# Side-chain replacements in a minibinder against a Bacteroidota alpha/beta hydrolase

A methionine at the end of a helix, just where the chain runs out into a loop, is the landmark of this site on an alpha/beta hydrolase fold protein from Bacteroidota. A helical minibinder of 94 residues meets both its side chain and its backbone. All structures here are modeled, so every effect on binding is a prediction and not a measurement.

Target sequence: MKNFKTICCLFAFLASVQLTAQNSFKVDVYGEGQPILLLPGFSSTANVYAEMIPTLAKNYQIHAFTFAGFGDVTPIQTQWLETIKKDLEAYIIKNELKNLTILGHSMGGTLGLWLASEDKNINKLILIDALPAMGALMFPDYDSDAIQYDSPYNKQLLSMSETDFEAMAHQMAKNMSIDPEGQKKIAVDMLKADRKTYVYGYTDLLKLDLRQKLSNIDIPVYILAANLPYGKEAAEKNYKNQYKNLKDYTLNFAENSMHFIMYDQPEWLNDQIKIALDTNE

Starting binder: SEEEFRRLQGEIVSFALHLYHFGVKGSPEDQRAFDAFMERAARAIDEGREPQFSYAELQELLRILREADKYRPMSLSAKAMLRRLERALAELAR

Predicted complex (target, then binder):
Amino acid sequence: MKNFKTICCLFAFLASVQLTAQNSFKVDVYGEGQPILLLPGFSSTANVYAEMIPTLAKNYQIHAFTFAGFGDVTPIQTQWLETIKKDLEAYIIKNELKNLTILGHSMGGTLGLWLASEDKNINKLILIDALPAMGALMFPDYDSDAIQYDSPYNKQLLSMSETDFEAMAHQMAKNMSIDPEGQKKIAVDMLKADRKTYVYGYTDLLKLDLRQKLSNIDIPVYILAANLPYGKEAAEKNYKNQYKNLKDYTLNFAENSMHFIMYDQPEWLNDQIKIALDTNE
Amino acid sequence: SEEEFRRLQGEIVSFALHLYHFGVKGSPEDQRAFDAFMERAARAIDEGREPQFSYAELQELLRILREADKYRPMSLSAKAMLRRLERALAELAR
């Protein structure tokens, strides 16, 4: 009886794994309890969450992601962002994750919004400087369907020498964090990124516009936003406009932080995350 | 210096290509001129060369982008970048 049950469970487990063999991300799991997915931003790894994980893992089961093409995760060939989204859905179902919180930074927050707009298994979103439409940062009325993979902009980025790309990465990092050590970590992650994933994955992100889908989200959403470089008033106007179709959310601004709040204001961020996790609706 | 001009040229062209990726609006004349600039840049990139523009051509490119803002308003971040590039090009002429 014991051996038959063990054999049947192993067979069922192996069949389940073979049905949905996916390689669009790596996951590291810590602790036990109510599940939290930690979704990093574009070009980042799970390491952006390294300092908060030990504290969170005391009371939660933490699933820390790194997406294909970033860090040491092998890139995938096509449909990068759509494949990641589908594999996240499959991951949630396969692991039977209940009362799930998604904590996402930047693109990782956008993925959280996308999942929550279509999936009822998600209980709460905590978003770190994330927007439903990244392309609207250039033109609020942009047409996401008009964005092309074959463009002179993408060709320029693909053809960029390693030296020029490194210079670009360091310059971008200065505009993403006020912390010199944070800037180094950002630049290192960008330089490790698979170049095709970096270029075409950014195009995937621009082609995603979730602003109209926000009306499908019925769960609590806690938005933690940067106030730099343009100041709280400008950032708040942009956030309220982007999220105008979201039924219910909280929006709080860090003081003296750029995009990477986990590097610029870690204590404030951890306190806000704790508040959001402790709040029941 | 020539090095400062080359760097600023690269920044202006990259910014313009990024906006081109989204579709720039303007008068029919400005749209034709902008498309011609971007096709010239694209051709240079396809041939493995750095796009090259004169000072006057960079001035015209920035003017077109400034006018385009009136037809389709840019975000605050895009406007700030345009303003920085306009100032930098003007300073370099001195």

The methionine is Met138. The binder's first helix lies across it and the target's Phe139, Ile147 and Tyr153, while helix 2 meets Pro152, Lys155 and Gln156. A binder loop and the start of helix 4 follow the target backbone at Leu137 and Met138, then reach toward Tyr230.

## Step 1: H21Q

Replacing His21 in binder helix 1 with glutamine puts the design far ahead of the start in the prediction, and the replacement is kept. Histidine touches the target's Ile147 and Tyr153 and hydrogen-bonds to Ser151, whereas glutamine retains only Tyr153. A flexible amide may fit here more easily than a rigid ring, but the contacts do not explain so large a gain.

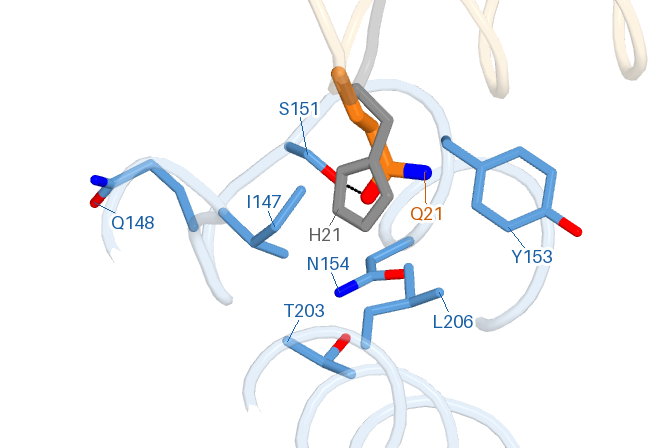
H21Q, with the old side chain in gray, the new one in orange and target residues including Ile147, Ser151 and Tyr153 in blue. Throughout, dashed lines are the polar contacts of just the one model drawn; some don't hold up in repeat predictions, and the text doesn't count them.

## Step 2: I45T

Threonine in place of Ile45, in helix 2, comes out behind the best design so far. Isoleucine rests against the target's Lys155 and Gln156. Threonine reaches only Lys155, and binder Arg6 also loses its salt bridge to target Asp164. The larger nonpolar side chain probably covers the aliphatic stems of the lysine and glutamine better, and Ile45 stays.

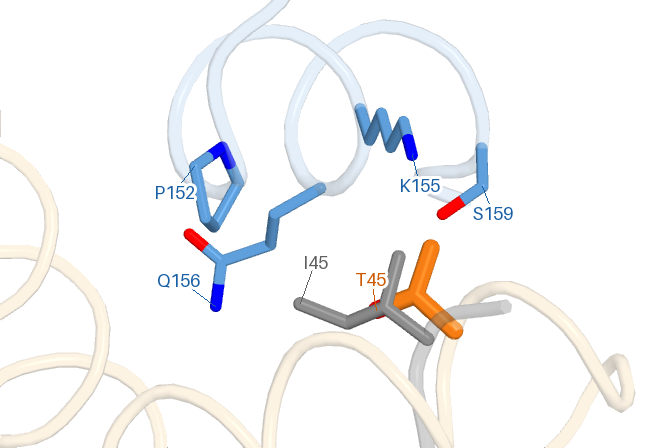
I45T beside target Pro152, Lys155, Gln156 and Ser159.

## Step 3: H18Q

With glutamine for His18 in helix 1, the prediction is level, so histidine remains. Both side chains contact the target's Met138 and Tyr153. The hydrogen bond to target Tyr202 disappears, as does the contact of binder Gln21 with Tyr153, at no evident cost.

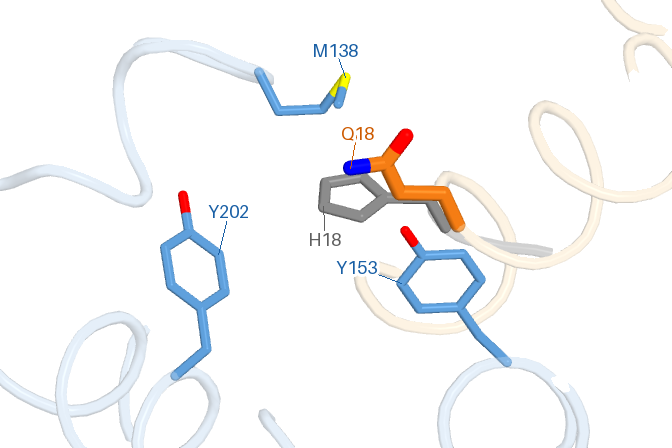
H18Q among target Met138, Tyr153 and Tyr202.

## Step 4: I45N

Asparagine at binder position 45 falls behind in the prediction and is dropped. It holds on to the target's Gln156 but loses Lys155, the reverse of threonine. Neither small polar residue spans both neighbors, which suggests that this spot needs hydrophobic bulk.

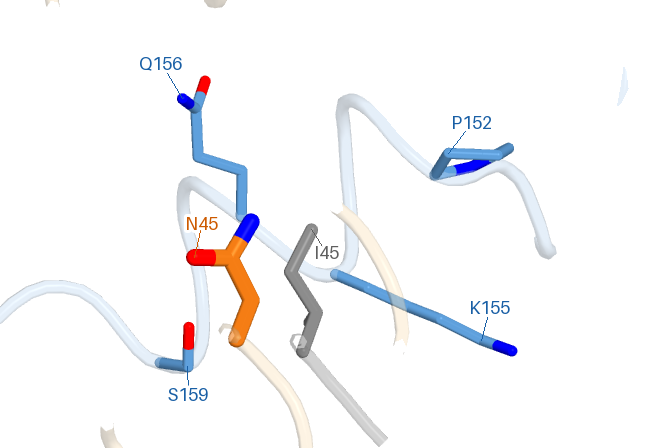
I45N with target Pro152, Lys155, Gln156 and Ser159.

## Step 5: F22Y

Changing Phe22 in helix 1 to tyrosine leaves the design behind, so phenylalanine stays. Its ring occupies a pocket formed by the target's Gly135, Met138, Phe139, Tyr142, Ile147 and Leu206. Tyrosine loses Gly135 and Leu206, and binder His18 loses its hydrogen bond to target Tyr202. The added hydroxyl is probably hard to accommodate in such a greasy pocket.

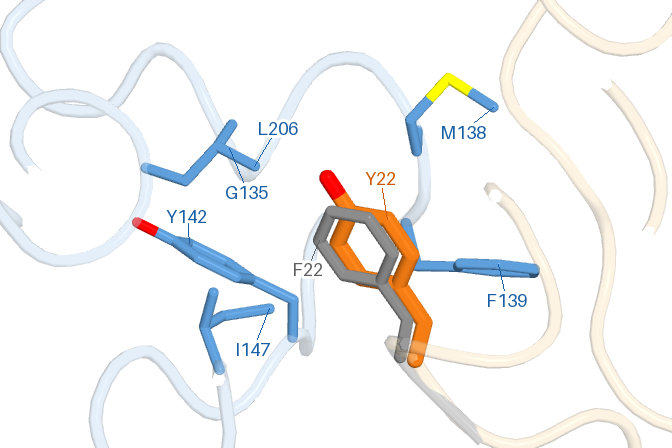
F22Y amid target Gly135, Met138, Phe139, Tyr142, Ile147 and Leu206.

## Step 6: A80F

Phenylalanine for Ala80, in helix 4, comes out ahead in the prediction and joins H21Q. Alanine touches only the target's Tyr230, while the ring also reaches Pro229, and the extra nonpolar contact plausibly accounts for the gain.

Its binder neighbors adjust too. Ser75 gains a hydrogen bond to the backbone of target Ala136. Ser77, which bonded to the target's Leu137 backbone and leaned on Tyr230, now leans on Leu137 and bonds to Tyr230.

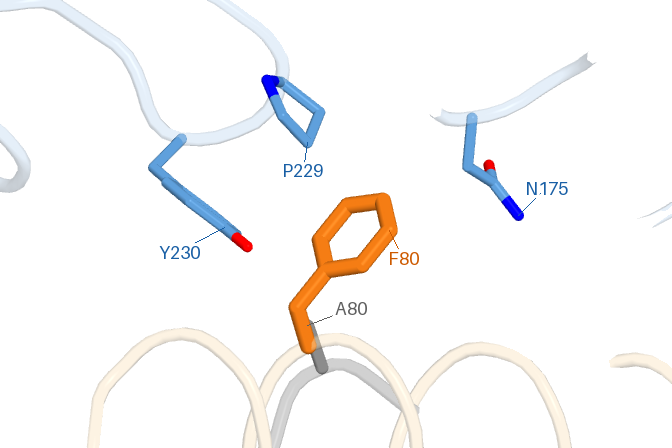
A80F near target Asn175, Pro229 and Tyr230.

## Step 7: S75G

Turning Ser75, in the loop before helix 4, into glycine moves the design ahead, and this replacement is carried forward as well. Serine's hydrogen bond to target Ala136 goes, along with its packing against Leu137, Met138 and Pro140, but the main-chain hydrogen bond with Met138 survives.

Binder Leu76 and Ser77 now make main-chain hydrogen bonds with target Leu137, and Leu76 also reaches Asn238. Ser77 gives up its bond to Tyr230, and binder Gln21 its contact with Tyr153. Glycine, small and conformationally permissive, seems to let the two backbones pair more closely.

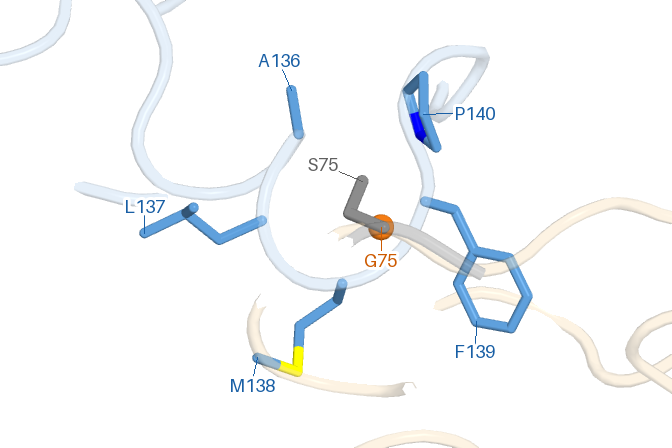
S75G alongside the target stretch from Ala136 to Pro140.

## Step 8: R72K

Lysine in place of the binder's loop residue Arg72 comes out level and is not adopted. Arginine lies against the target's Phe139 and Asp141 and forms a salt bridge with the latter. Lysine keeps only Phe139, so the bridge appears to add little.

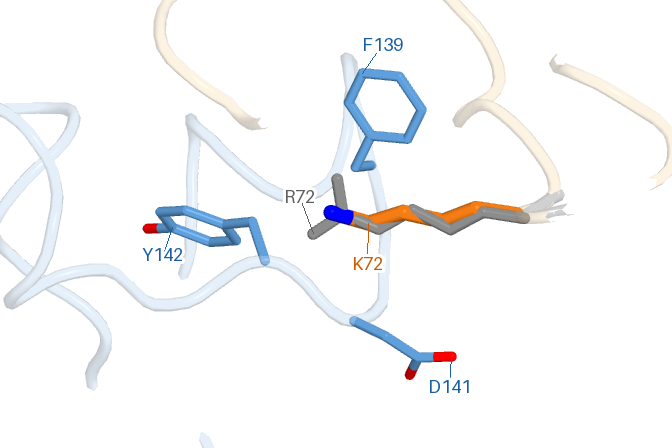
R72K beside target Phe139, Asp141 and Tyr142.

## Step 9: G75L

A leucine at binder position 75 lands behind the best design so far, and glycine is retained. Leucine preserves the main-chain bond with target Met138 and adds a contact with Pro140, while binder Gln21 and Ser77 pick up Tyr153 and Tyr230, respectively. However, target Leu137 loses its backbone bond with Leu76 and its packing with Ser77, and binder Arg72 no longer lies against Asp141. As with serine, a side chain here appears to hinder backbone pairing.

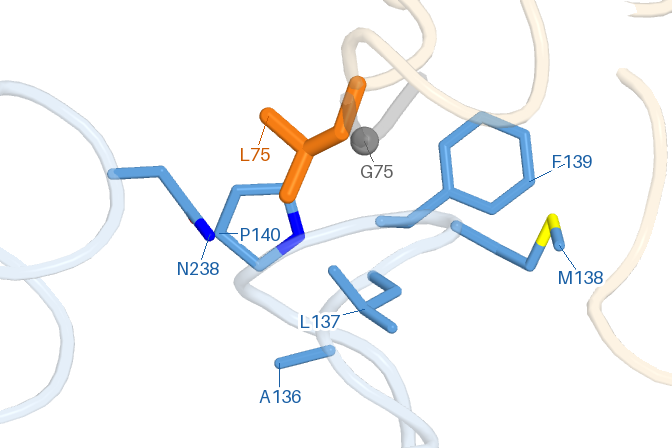
G75L with target Leu137, Met138, Pro140 and Asn238.

## Step 10: R72Y

The prediction does not shift when tyrosine replaces binder Arg72, so arginine stays. Tyrosine still touches the target's Phe139 and Asp141, and exchanges the salt bridge for hydrogen bonds to the backbone of Asp141 and Tyr142. Either arrangement seems to suit this target loop.

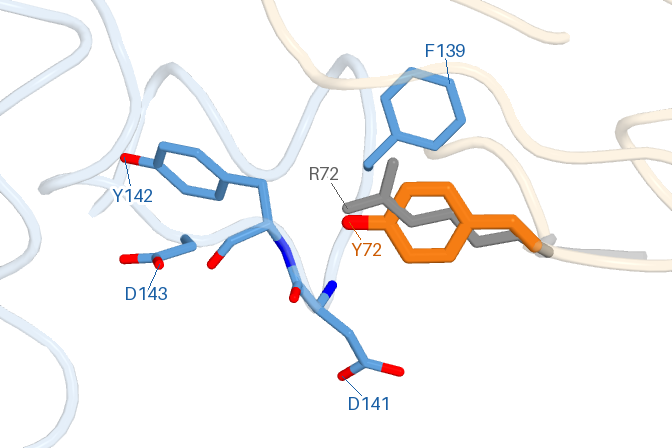
R72Y next to target Phe139, Asp141, Tyr142 and Asp143.

## Step 11: F22L

Leucine at binder position 22 draws even with phenylalanine and is not taken forward. In the target pocket it keeps Met138, Phe139, Tyr142 and Leu206 but loses Gly135 and Ile147. Elsewhere, binder Phe15 gains Met138, and Gln21 hydrogen-bonds to target Ser151 and the Gln148 backbone. Binder Leu19 leaves Met138 and Phe139, and Met74 also leaves Phe139. Taken with the tyrosine result, this suggests that nonpolar character matters more here than aromaticity.

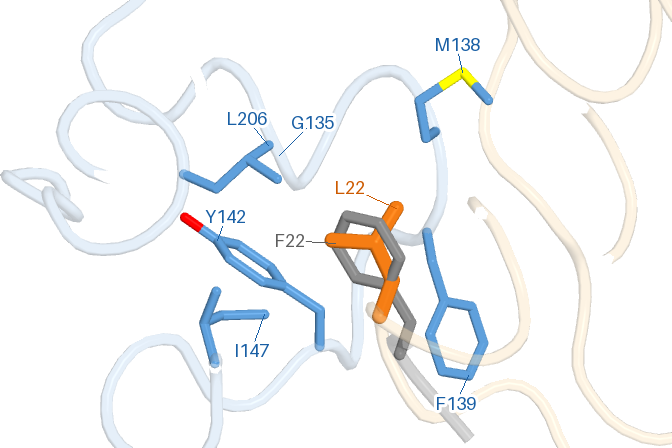
F22L amid target Gly135, Met138, Phe139, Tyr142, Ile147 and Leu206.

## Step 12: R6K

Exchanging Arg6 in helix 1 for lysine leaves the prediction about where it was, and arginine remains. The salt bridge with target Asp164 is lost, and lysine finds no lasting partner. Ion pairs open to water often contribute little, which may be the case here.

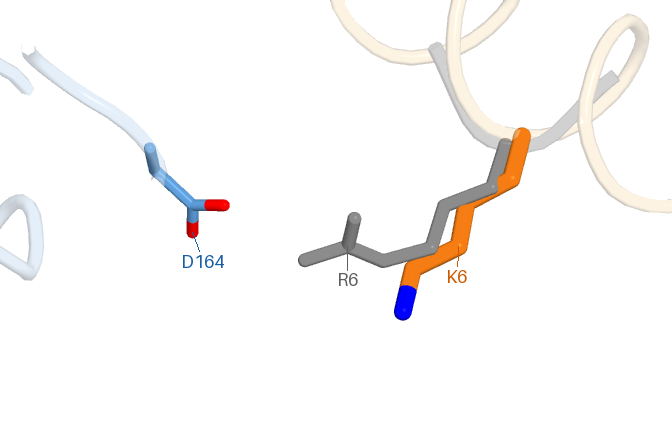
R6K and target Asp164.

## Step 13: R84N

Asparagine for Arg84, in helix 4, comes out neither ahead nor behind and is set aside. Arginine only grazes the target's Gln171 and Asn175, and asparagine makes no persistent contact, although binder Tyr20 now meets target Pro152. There was probably little to lose.

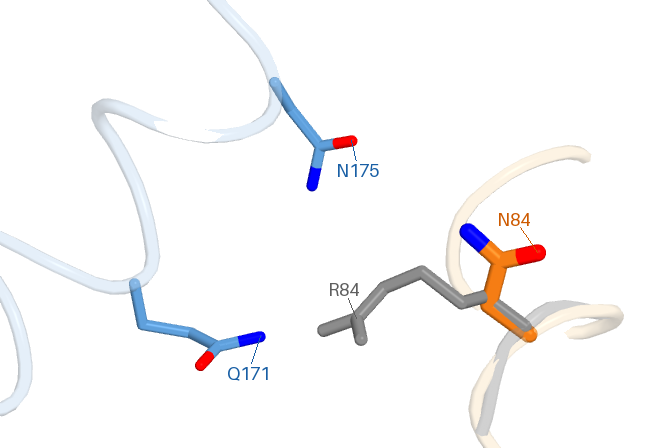
R84N near target Gln171 and Asn175.

## Step 14: H18E

Glutamate at binder position 18 runs level with the best design so far, which keeps its histidine. It preserves the contacts with target Met138 and Tyr153 and the hydrogen bond to Tyr202, losing only the packing against that tyrosine. A carboxylate readily accepts a bond from a phenolic hydroxyl, which may help the site tolerate the charge.

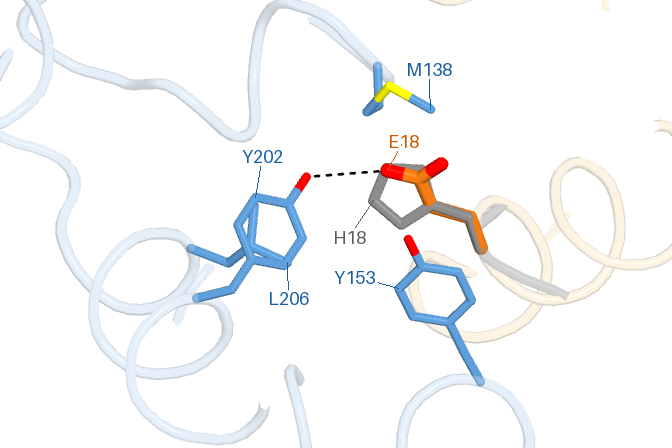
H18E among target Met138, Tyr153, Tyr202 and Leu206.

## Step 15: E50A

Trimming the binder's loop residue Glu50 to alanine makes no real difference to the prediction, so glutamate stays. Glu50 sits near the target's Asp164, also negative, whereas alanine has no stable contact. Any repulsion between the acids is presumably weak or screened by solvent.

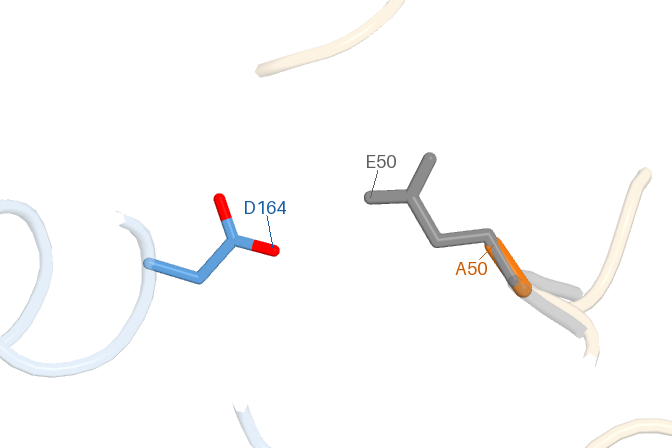
E50A and target Asp164.

## Step 16: H18A

With alanine replacing binder His18, the design comes out even, and histidine is retained. Alanine touches the target's Tyr153 but gives up Met138 and Tyr202, while binder Tyr20 gains target Pro152. Since glutamine, glutamate and alanine all match histidine, this side chain seems to contribute less than its central location suggests.

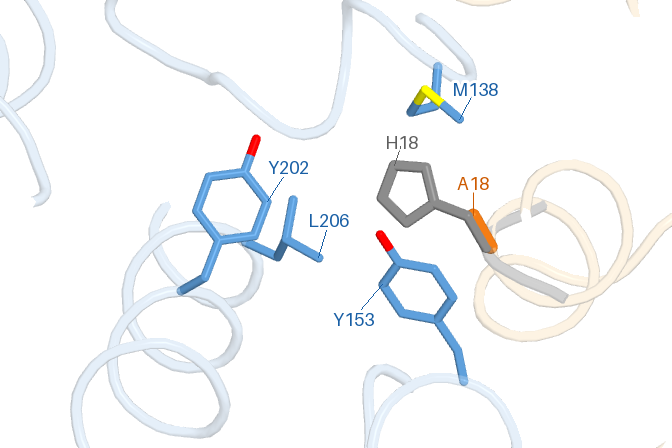
H18A with target Met138, Tyr153, Tyr202 and Leu206.

## Step 17: R72Q

Glutamine at binder position 72 is level in the prediction and is not kept. It holds the target's Phe139 and lets go of Asp141, while binder Tyr20 and Gln21 gain Pro152 and Tyr153, respectively. Every residue tried at position 72 touches Phe139, and the positive charge looks dispensable.

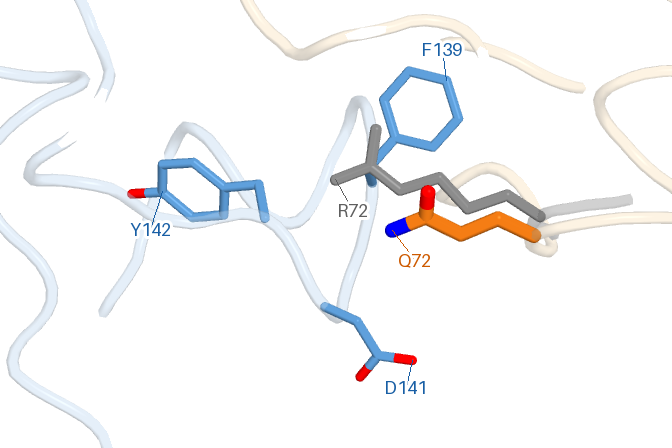
R72Q beside target Phe139, Asp141 and Tyr142.

## The final design: H21Q, S75G and A80F

The best design overall carries H21Q, S75G and A80F. It comes out far ahead of the start in the prediction, and its interface is modeled with confidence.

Final binder: SEEEFRRLQGEIVSFALHLYQFGVKGSPEDQRAFDAFMERAARAIDEGREPQFSYAELQELLRILREADKYRPMGLSAKFMLRRLERALAELAR

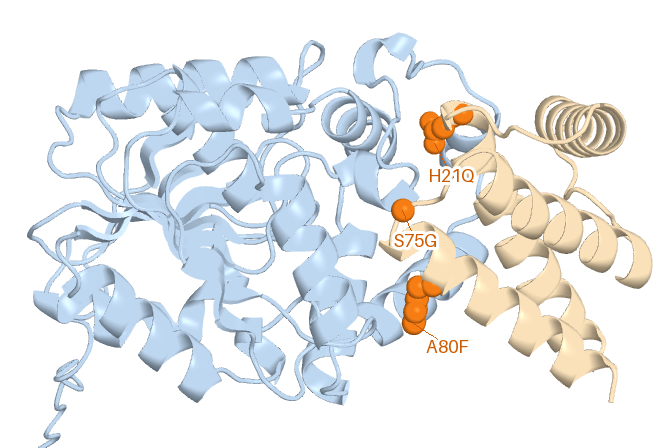
The whole final complex, with the target in pale blue, the binder in pale orange and the side chains that differ from the start as orange spheres.

## What this target wants from a binder

The predictions favor hydrophobic side chains at three binder positions. At 22, phenylalanine or leucine fills the target pocket around Met138, Phe139 and Leu206. At 45, isoleucine spans the target's Lys155 and Gln156, and at 80, phenylalanine covers Pro229 and Tyr230. They also favor glycine at 75, where binder residues 75 to 78 hydrogen-bond through their main chain with target Leu137 and Met138, and they strongly prefer glutamine to histidine at 21, for reasons the contacts leave open.

The models argue against tyrosine at 22, small polar residues at 45, and serine or leucine at 75. Positions 6, 18, 50, 72 and 84 tolerate every replacement tried, so their charges and side-chain hydrogen bonds are expected to matter less for binding than nonpolar fit and close backbone pairing.